The target is a tape measure chaperone, and the binder is a nanobody. The site lies mostly on the target's helices, with some loop residues alongside.

Target sequence: MTREQYLTLCESLGQAPDPALLPAELEDFPEIVRVGITIYNNLLDQYVPGDLPAYIGKDKSSLPVLFEIYAITELVEKEFILNIINIFDTKAVQASKKRIEQLGKKSKTKPTTKPHSRPGGK

Starting nanobody: QVQLVESGGGLVQPGGSLRLSCAASGFDEVVLYQGWYRQAPGKQRELVARFIVFVRSEYADSVKGRFTISGDNAKNTVYLQMNSLKPEDTAVYYCNALLTDVDDRDPEYNYWGQGTQVTVSS

Predicted complex (target, then binder):
């Protein structure tokens, strides 16, 4: 549920919005976190080819250009964004591994279509 | 089901200390923020301290130098060490976690604990 949908629901029910239930939006984050997620989403996905392609994370070779585009000049900011990227990559690689293991191990199958795992990609 | 399990509240004298803990579980999304808010009677809920992607900490001005947030990213757990407690720190302290999907298709989700009472009185 988006913030706009939540606020519309509250209005239609005659209820004041509860700040604790307000859906968060990307603009609520410190700018460096928003930029970090955007940079992550602009990195190229990498897969091991095959019948069940395994996600292996983002290609980081374009990071210097992306840091320049978003005016990320301080080493501490670069380190912070790299930590964001690594956290997202770790989760996405783990999710890909679990899907592939489940498909190969049990009669109970996940969807047989190629897993669409686009970690941080838009 | 996402769960936030919190502990460590209680009654303490001015100048005393308490340590709160909050473990987040039941999800495979990325934790963008995890930390603590508080609400005193008749006041709005306010940020006390939070981790941003388990890398960077933020503190309310009123607690800087007295409170320390720490955490274990592998366990999605944060701790709040509260030192030099004052009567104005009396409030219900809520654990909060903000999660985001690695594939970026779903909006961010706020989750809240049930709260733990901290009372500082002589």
């Amino acid at each position: 549920m988006t913030r706009e949908q939540y606020l519309t629901l509250c209005e239609s029910l005659g209820q004041a919005p509860d700040p604790a239930l307000l859906p968060a939006e990307l603009e609520d984050f410190p700018e460096i976190v928003r930029v970090g997620i955007t940079i992550y989403n602009n990195l190229l996905d990498q897969y091991v080819p095959g019948d069940l392609p395994a996600y292996i994370g983002k290609d980081k070779s374009s990071l210097p250009v992306l840091f320049e585009i978003y005016a990320i000049t301080e080493l501490v900011e670069k380190e912070f964004i790299l930590n964001i990227i690594n956290i997202f990559d770790t989760k996405a690689v783990q999710a890909s591994k679990k899907r592939i293991e489940q498909l190969g191990k049990k009669s109970k199958t996940k969807p047989t279509t190629k897993p669409h795992s686009r970690p941080g990609g838009k | 089901q996402v769960q936030l399990v919190e502990s460590g509240g209680g009654l303490v004298q001015p100048g005393g200390s308490l340590r709160l803990s909050c473990a987040a579980s039941g999800f495979d999304e990325v934790v963008l923020y995890q930390g603590w808010y508080r609400q005193a009677p008749g006041k709005q809920r306010e940020l006390v301290a939070r981790f941003i992607v388990f890398v960077r900490s933020e503190y309310a001005d009123s607690v800087k130098g007295r409170f320390t947030i720490s955490g274990d990213n592998a366990k999605n757990t944060v701790y709040l060490q509260m030192n030099s407690l004052k009567p104005e720190d009396t409030a219900v302290y809520y654990c909060n976690a903000l999660l985001t999907d690695v594939d970026d298709r779903d909006p961010e989700y706020n989750y809240w604990g049930q709260g733990t009472q901290v009372t500082v009185s002589s």

Every structure and outcome here comes from a computed prediction, with nothing measured. Residues are numbered sequentially along each chain, without an antibody scheme. Each candidate is built from the best design so far, called the reference, and compared with it.

With E108I, does the binder become less sticky toward the target? No, it is predicted to become stickier. Glu108, in the binder's CDR3, has no steady partner, whereas isoleucine rests against the target's Glu25, Leu26 and Phe29. A nonpolar side chain probably suits this greasy, partly acidic patch better than a negative charge does. This candidate becomes the reference.

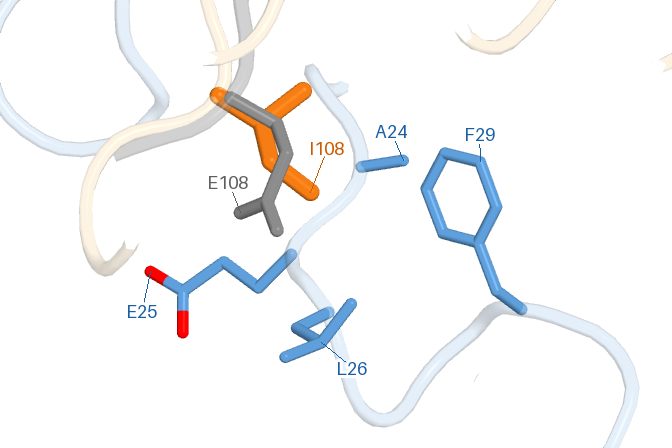
E108I, with the old side chain gray, the new one orange, and target Ala24, Glu25, Leu26 and Phe29 blue. Each close-up shows one of several predicted models, with close polar atoms joined by dashes; the description keeps to bonds found in a majority of the models.

What is the expected affinity change for L32I, V55A and Y109R together? A large decrease. In the reference, CDR1's Leu32 meets target Phe29 and Phe88, CDR2's Val55 meets target Phe80 and Asn83, and CDR3's Tyr109 meets target Thr2. The candidate cannot be placed reliably on the target, and no single swap can be blamed.

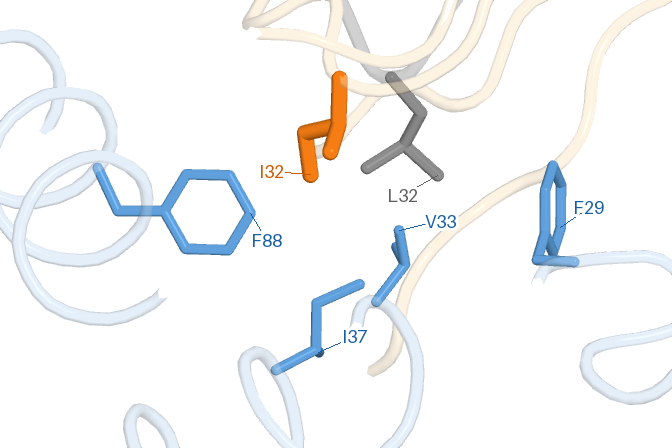
L32I beside target Phe29, Val33, Ile37 and Phe88.

After Y111D, does the binder hold the target more or less avidly? Less avidly, the prediction suggests. Tyr111 in CDR3 only grazes target Met1, yet with aspartate the binder's placement becomes uncertain. So faint a contact does not explain the loss.

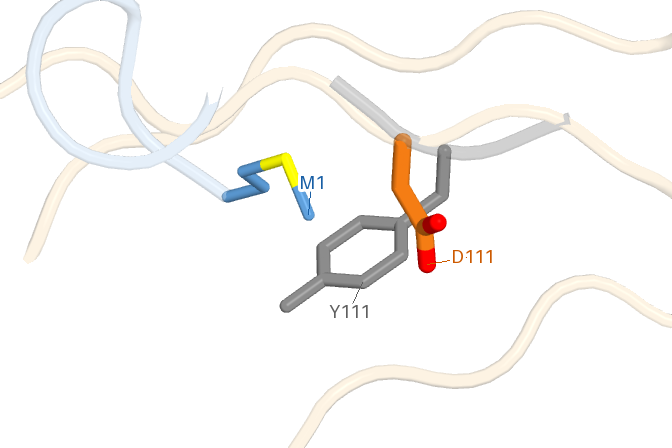
Y111D beside target Met1.

Put plainly, do E29F and R105T help or harm binding? They are predicted to help, and both are kept. In CDR3, Thr105 preserves the arginine's hydrogen bond to target Asn41 and its contact with Phe88, and adds Ile37. Threonine's hydroxyl and methyl groups plausibly suit this mixed surface. Binder position 29, in CDR1, only brushes target Lys91 before and after, while framework Asn73 and Ala74 gain backbone hydrogen bonds to that lysine. The credit cannot be divided between the swaps.

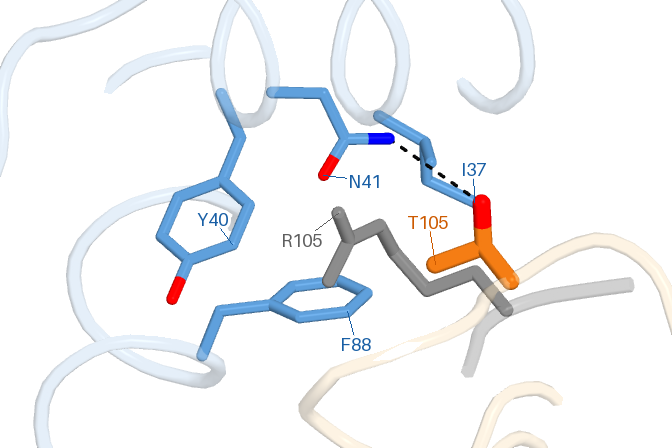
R105T among target Ile37, Tyr40, Asn41 and Phe88.

What's the verdict on F27P, V53A and I108T? Unfavourable, with far weaker predicted binding. In CDR2, Ala53 keeps valine's contact with target Phe80 but loses Ile84. Binder Thr108 gives up target Ala24, Glu25, Leu26 and Phe29, while CDR1's position 27 has no steady partner either way. The binder shifts, perhaps because nonpolar contact thins in two places at once.

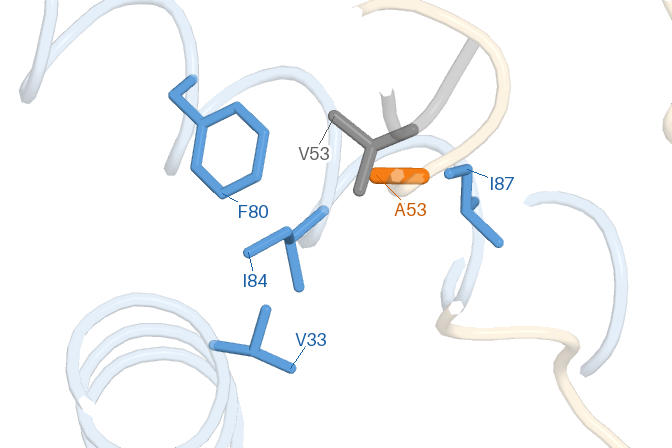
V53A near target Val33, Phe80, Ile84 and Ile87.

Do F27E, D28M, L32W and Y33M reduce the binder's affinity? Yes, the computed affinity falls sharply. Among these CDR1 residues, the reference's Leu32 and Tyr33 lean on target Phe29, its Asp28 touches target Ala95, and its Phe27 has no lasting contact. No dependable complex emerges after the swaps. Tryptophan may crowd the interface, but its effect is not isolated.

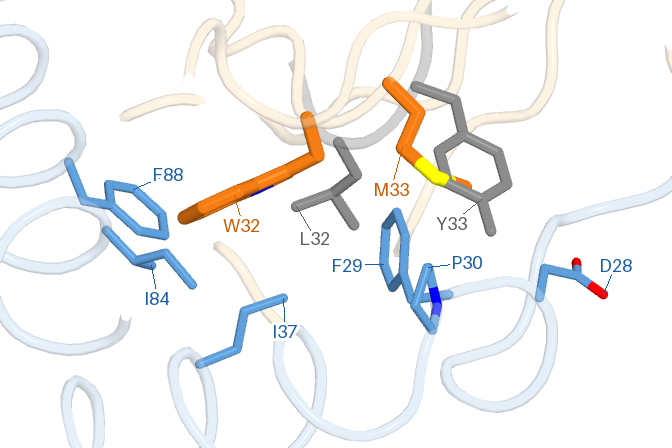
L32W and Y33M with target residues including Phe29, Pro30, Ile37 and Phe88.

With F54L, V55T, R56K and N110I, does the binder become less sticky? Yes, it is modelled as far less sticky. In the reference's CDR2, Phe54 skims target Ile87, and Val55 and Arg56 lie against target Phe80. CDR3's Asn110 hydrogen-bonds to the target backbone at Ala20 and Leu22. An isoleucine side chain cannot make those bonds, which may contribute, though the candidate has no trustworthy placement to inspect.

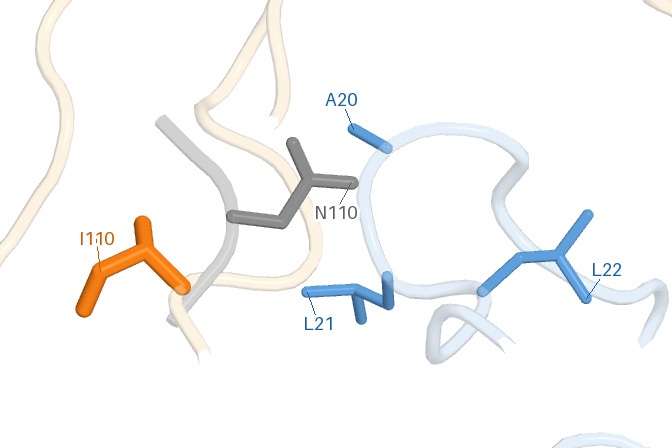
N110I beside target Ala20, Leu21 and Leu22.

What affinity change is expected from V30I and V55I? An increase. In CDR1, Ile30 keeps valine's contacts with target Phe88 and Lys91. Binder Ile55 still meets target Phe80 and Asn83 and now reaches Ile84 and Ile87. The extra carbons may fill space along this helix, although binder Val53 loses target Phe80. Both swaps carry forward.

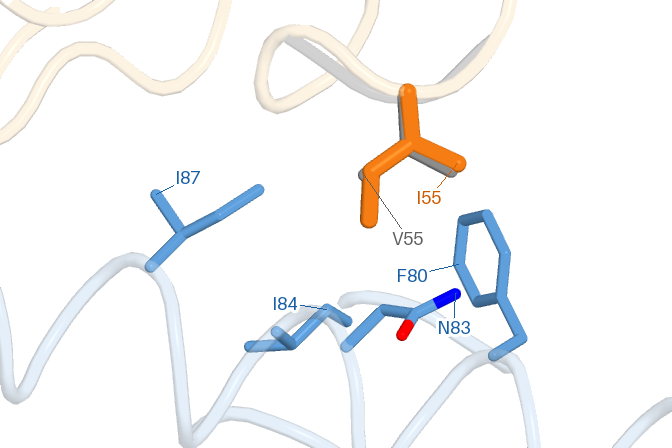
V55I with target Phe80, Asn83, Ile84 and Ile87.

After Y33A, L98V and L99T, is binding more or less avid? More avid, by prediction, and all three join the reference. Though smaller, CDR1's Ala33 and CDR3's Val98 still touch target Phe29, and binder position 99 remains without a steady partner. The binder shifts: its Ile52 reaches target Phe29, its Phe27 meets target Lys98, and its Asp28 moves a salt bridge from target Lys98 to Arg99. Trimming bulk may let it settle more comfortably.

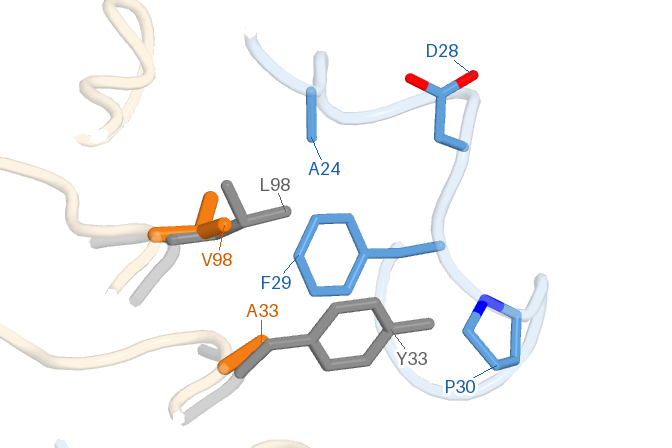
L98V and Y33A near target Ala24, Asp28, Phe29 and Pro30.

Do F27Y, V102L, P107S and I108F help or harm binding? They harm it greatly, as modelled. Binder Tyr27 loses target Lys98. In CDR3, Leu102 keeps target Lys91 and Ala92 but loses Ala95, position 107 has no steady partner either way, and Phe108 presses on target Glu25 and Leu26, which isoleucine now only brushes. The binder moves and loses its salt bridge to target Arg99, possibly to accommodate the larger side chains.

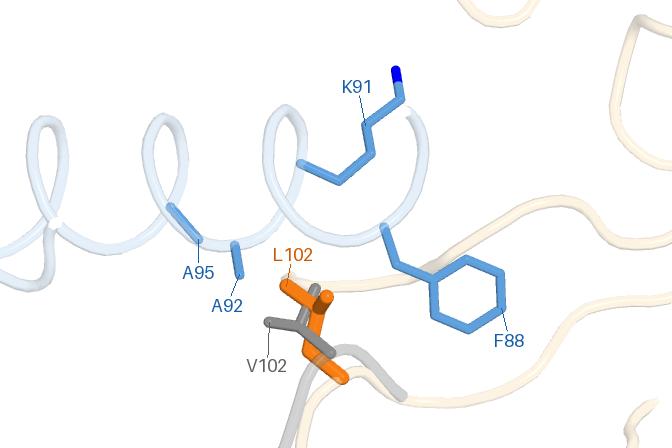
V102L beside target Phe88, Lys91, Ala92 and Ala95.

What's the verdict on D28E, I30W and I52M? Unfavourable: predicted binding is much weaker. In the reference, binder Asp28 pairs with target Arg99, binder Ile30 sits against target Phe88 and Lys91, and CDR2's Ile52 meets target Phe29 and Pro30. Each swap lengthens a side chain already in contact, so crowding is plausible, but the new arrangement is too uncertain to confirm it.

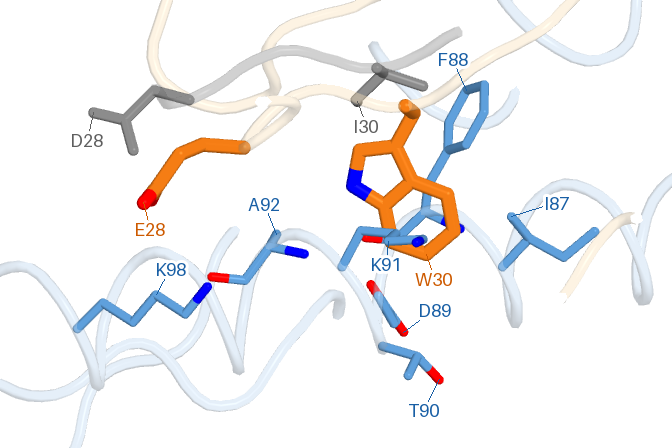
I30W and D28E with target residues including Ile87, Phe88, Lys91 and Lys98.

Does I55L reduce the binder's affinity? Yes, the predicted drop is large. Binder Ile55 spans target Phe80, Asn83 and Ile87, whereas leucine keeps only Phe80. The binder's neighbouring Arg56 also loses its contact with that ring. Leucine and isoleucine are the same size, so branching probably matters in this particular setting.

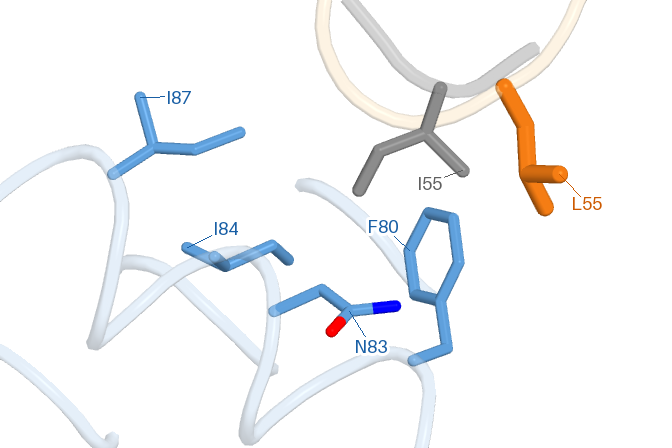
I55L with target Phe80, Asn83, Ile84 and Ile87.

With F27G, I30T, I55S and R56M, does the binder become less sticky? No, it is predicted to be stickier, and all four are kept. Binder Met56 adds target Pro30 to Phe80, a nonpolar pair that may suit methionine better than arginine. Binder Thr30 retains target Phe88 and Lys91, and binder Asp28 returns its salt bridge to target Lys98. Yet the binder's Gly27 hardly reaches that lysine and its Ser55 keeps only target Phe80, so contacts explain the gain only partly.

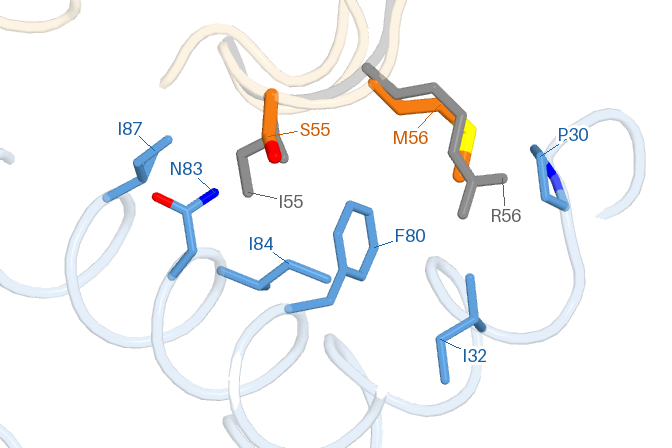
I55S and R56M with target residues including Pro30, Ile32, Phe80 and Asn83.

What is the expected affinity change for D28Y and I108V? None to speak of, so the reference stands. Binder Tyr28 gives up the salt bridge but lies along target Ala95, Lys98 and Arg99, while binder Asp103 gains a salt bridge to Arg99. Binder Val108 keeps target Glu25 and loses Ala24 and Leu26. Gains and losses may cancel.

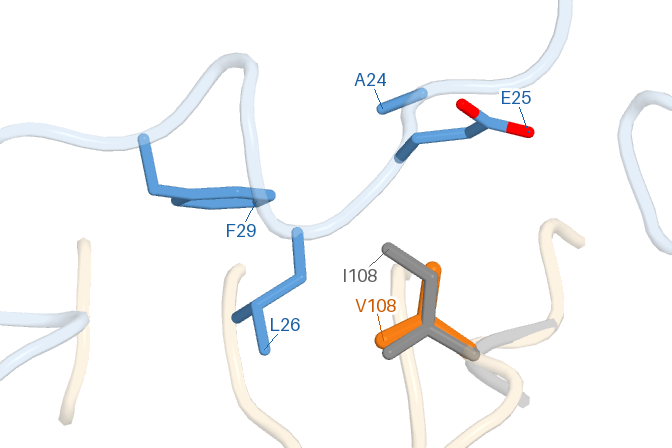
I108V beside target Ala24, Glu25, Leu26 and Phe29.

After T30I, S55L and I108P, does the binder hold on more or less avidly? Apparently neither: predicted binding is about the same, and the reference stays. Binder Ile30 keeps threonine's partners, and binder Pro108 retains only target Glu25. Binder Leu55 now spans target Phe80, Asn83, Ile84 and Ile87, which suggests that leucine's earlier poor showing depends on its surroundings.

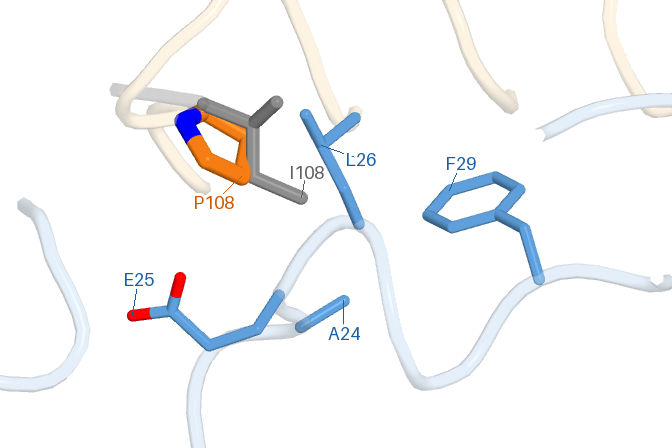
I108P beside target Ala24, Glu25, Leu26 and Phe29.

The best design overall is the candidate that adds F27G, I30T, I55S and R56M. Relative to the start, it carries F27G, E29F, V30T, Y33A, V55S, R56M, L98V, L99T, R105T and E108I. It is predicted to bind far better, with a confidently modelled interface.

Final sequence: QVQLVESGGGLVQPGGSLRLSCAASGGDFTVLAQGWYRQAPGKQRELVARFIVFSMSEYADSVKGRFTISGDNAKNTVYLQMNSLKPEDTAVYYCNAVTTDVDDTDPIYNYWGQGTQVTVSS

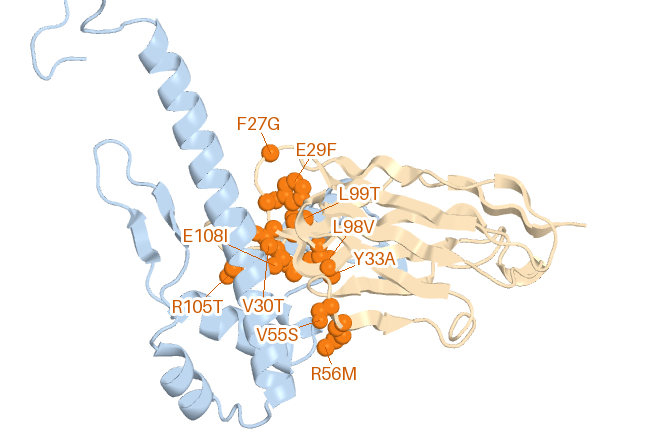
The whole final complex, with the target pale blue, the binder pale orange and the side chains that differ from the start as orange spheres.

For this target, the predictions favor modestly sized, mostly nonpolar side chains around three of its phenylalanines. Target Phe29 takes binder Leu32, Ala33, Ile52 and Val98. Target Phe80 takes binder Val53, Ser55 and Met56, and target Phe88 takes binder Thr30 and Thr105. Polar links complete the interface, from binder Thr105 to target Asn41, binder Asp28 to target Lys98, and binder Asn110 to the target backbone.

The only gain traced to a single swap is isoleucine replacing glutamate at binder position 108, where valine and proline are also tolerated alongside other swaps. Binder position 30 accepts valine, isoleucine or threonine, all branched near the backbone, while position 55 follows no simple size rule and needs judging with its neighbours. The predictions argue against aspartate at binder position 111. Less certainly, because those swaps come in groups, they also disfavor large aromatic rings at 30, 32 or 108, trimming Val53, and removing Asn110's ability to form hydrogen bonds.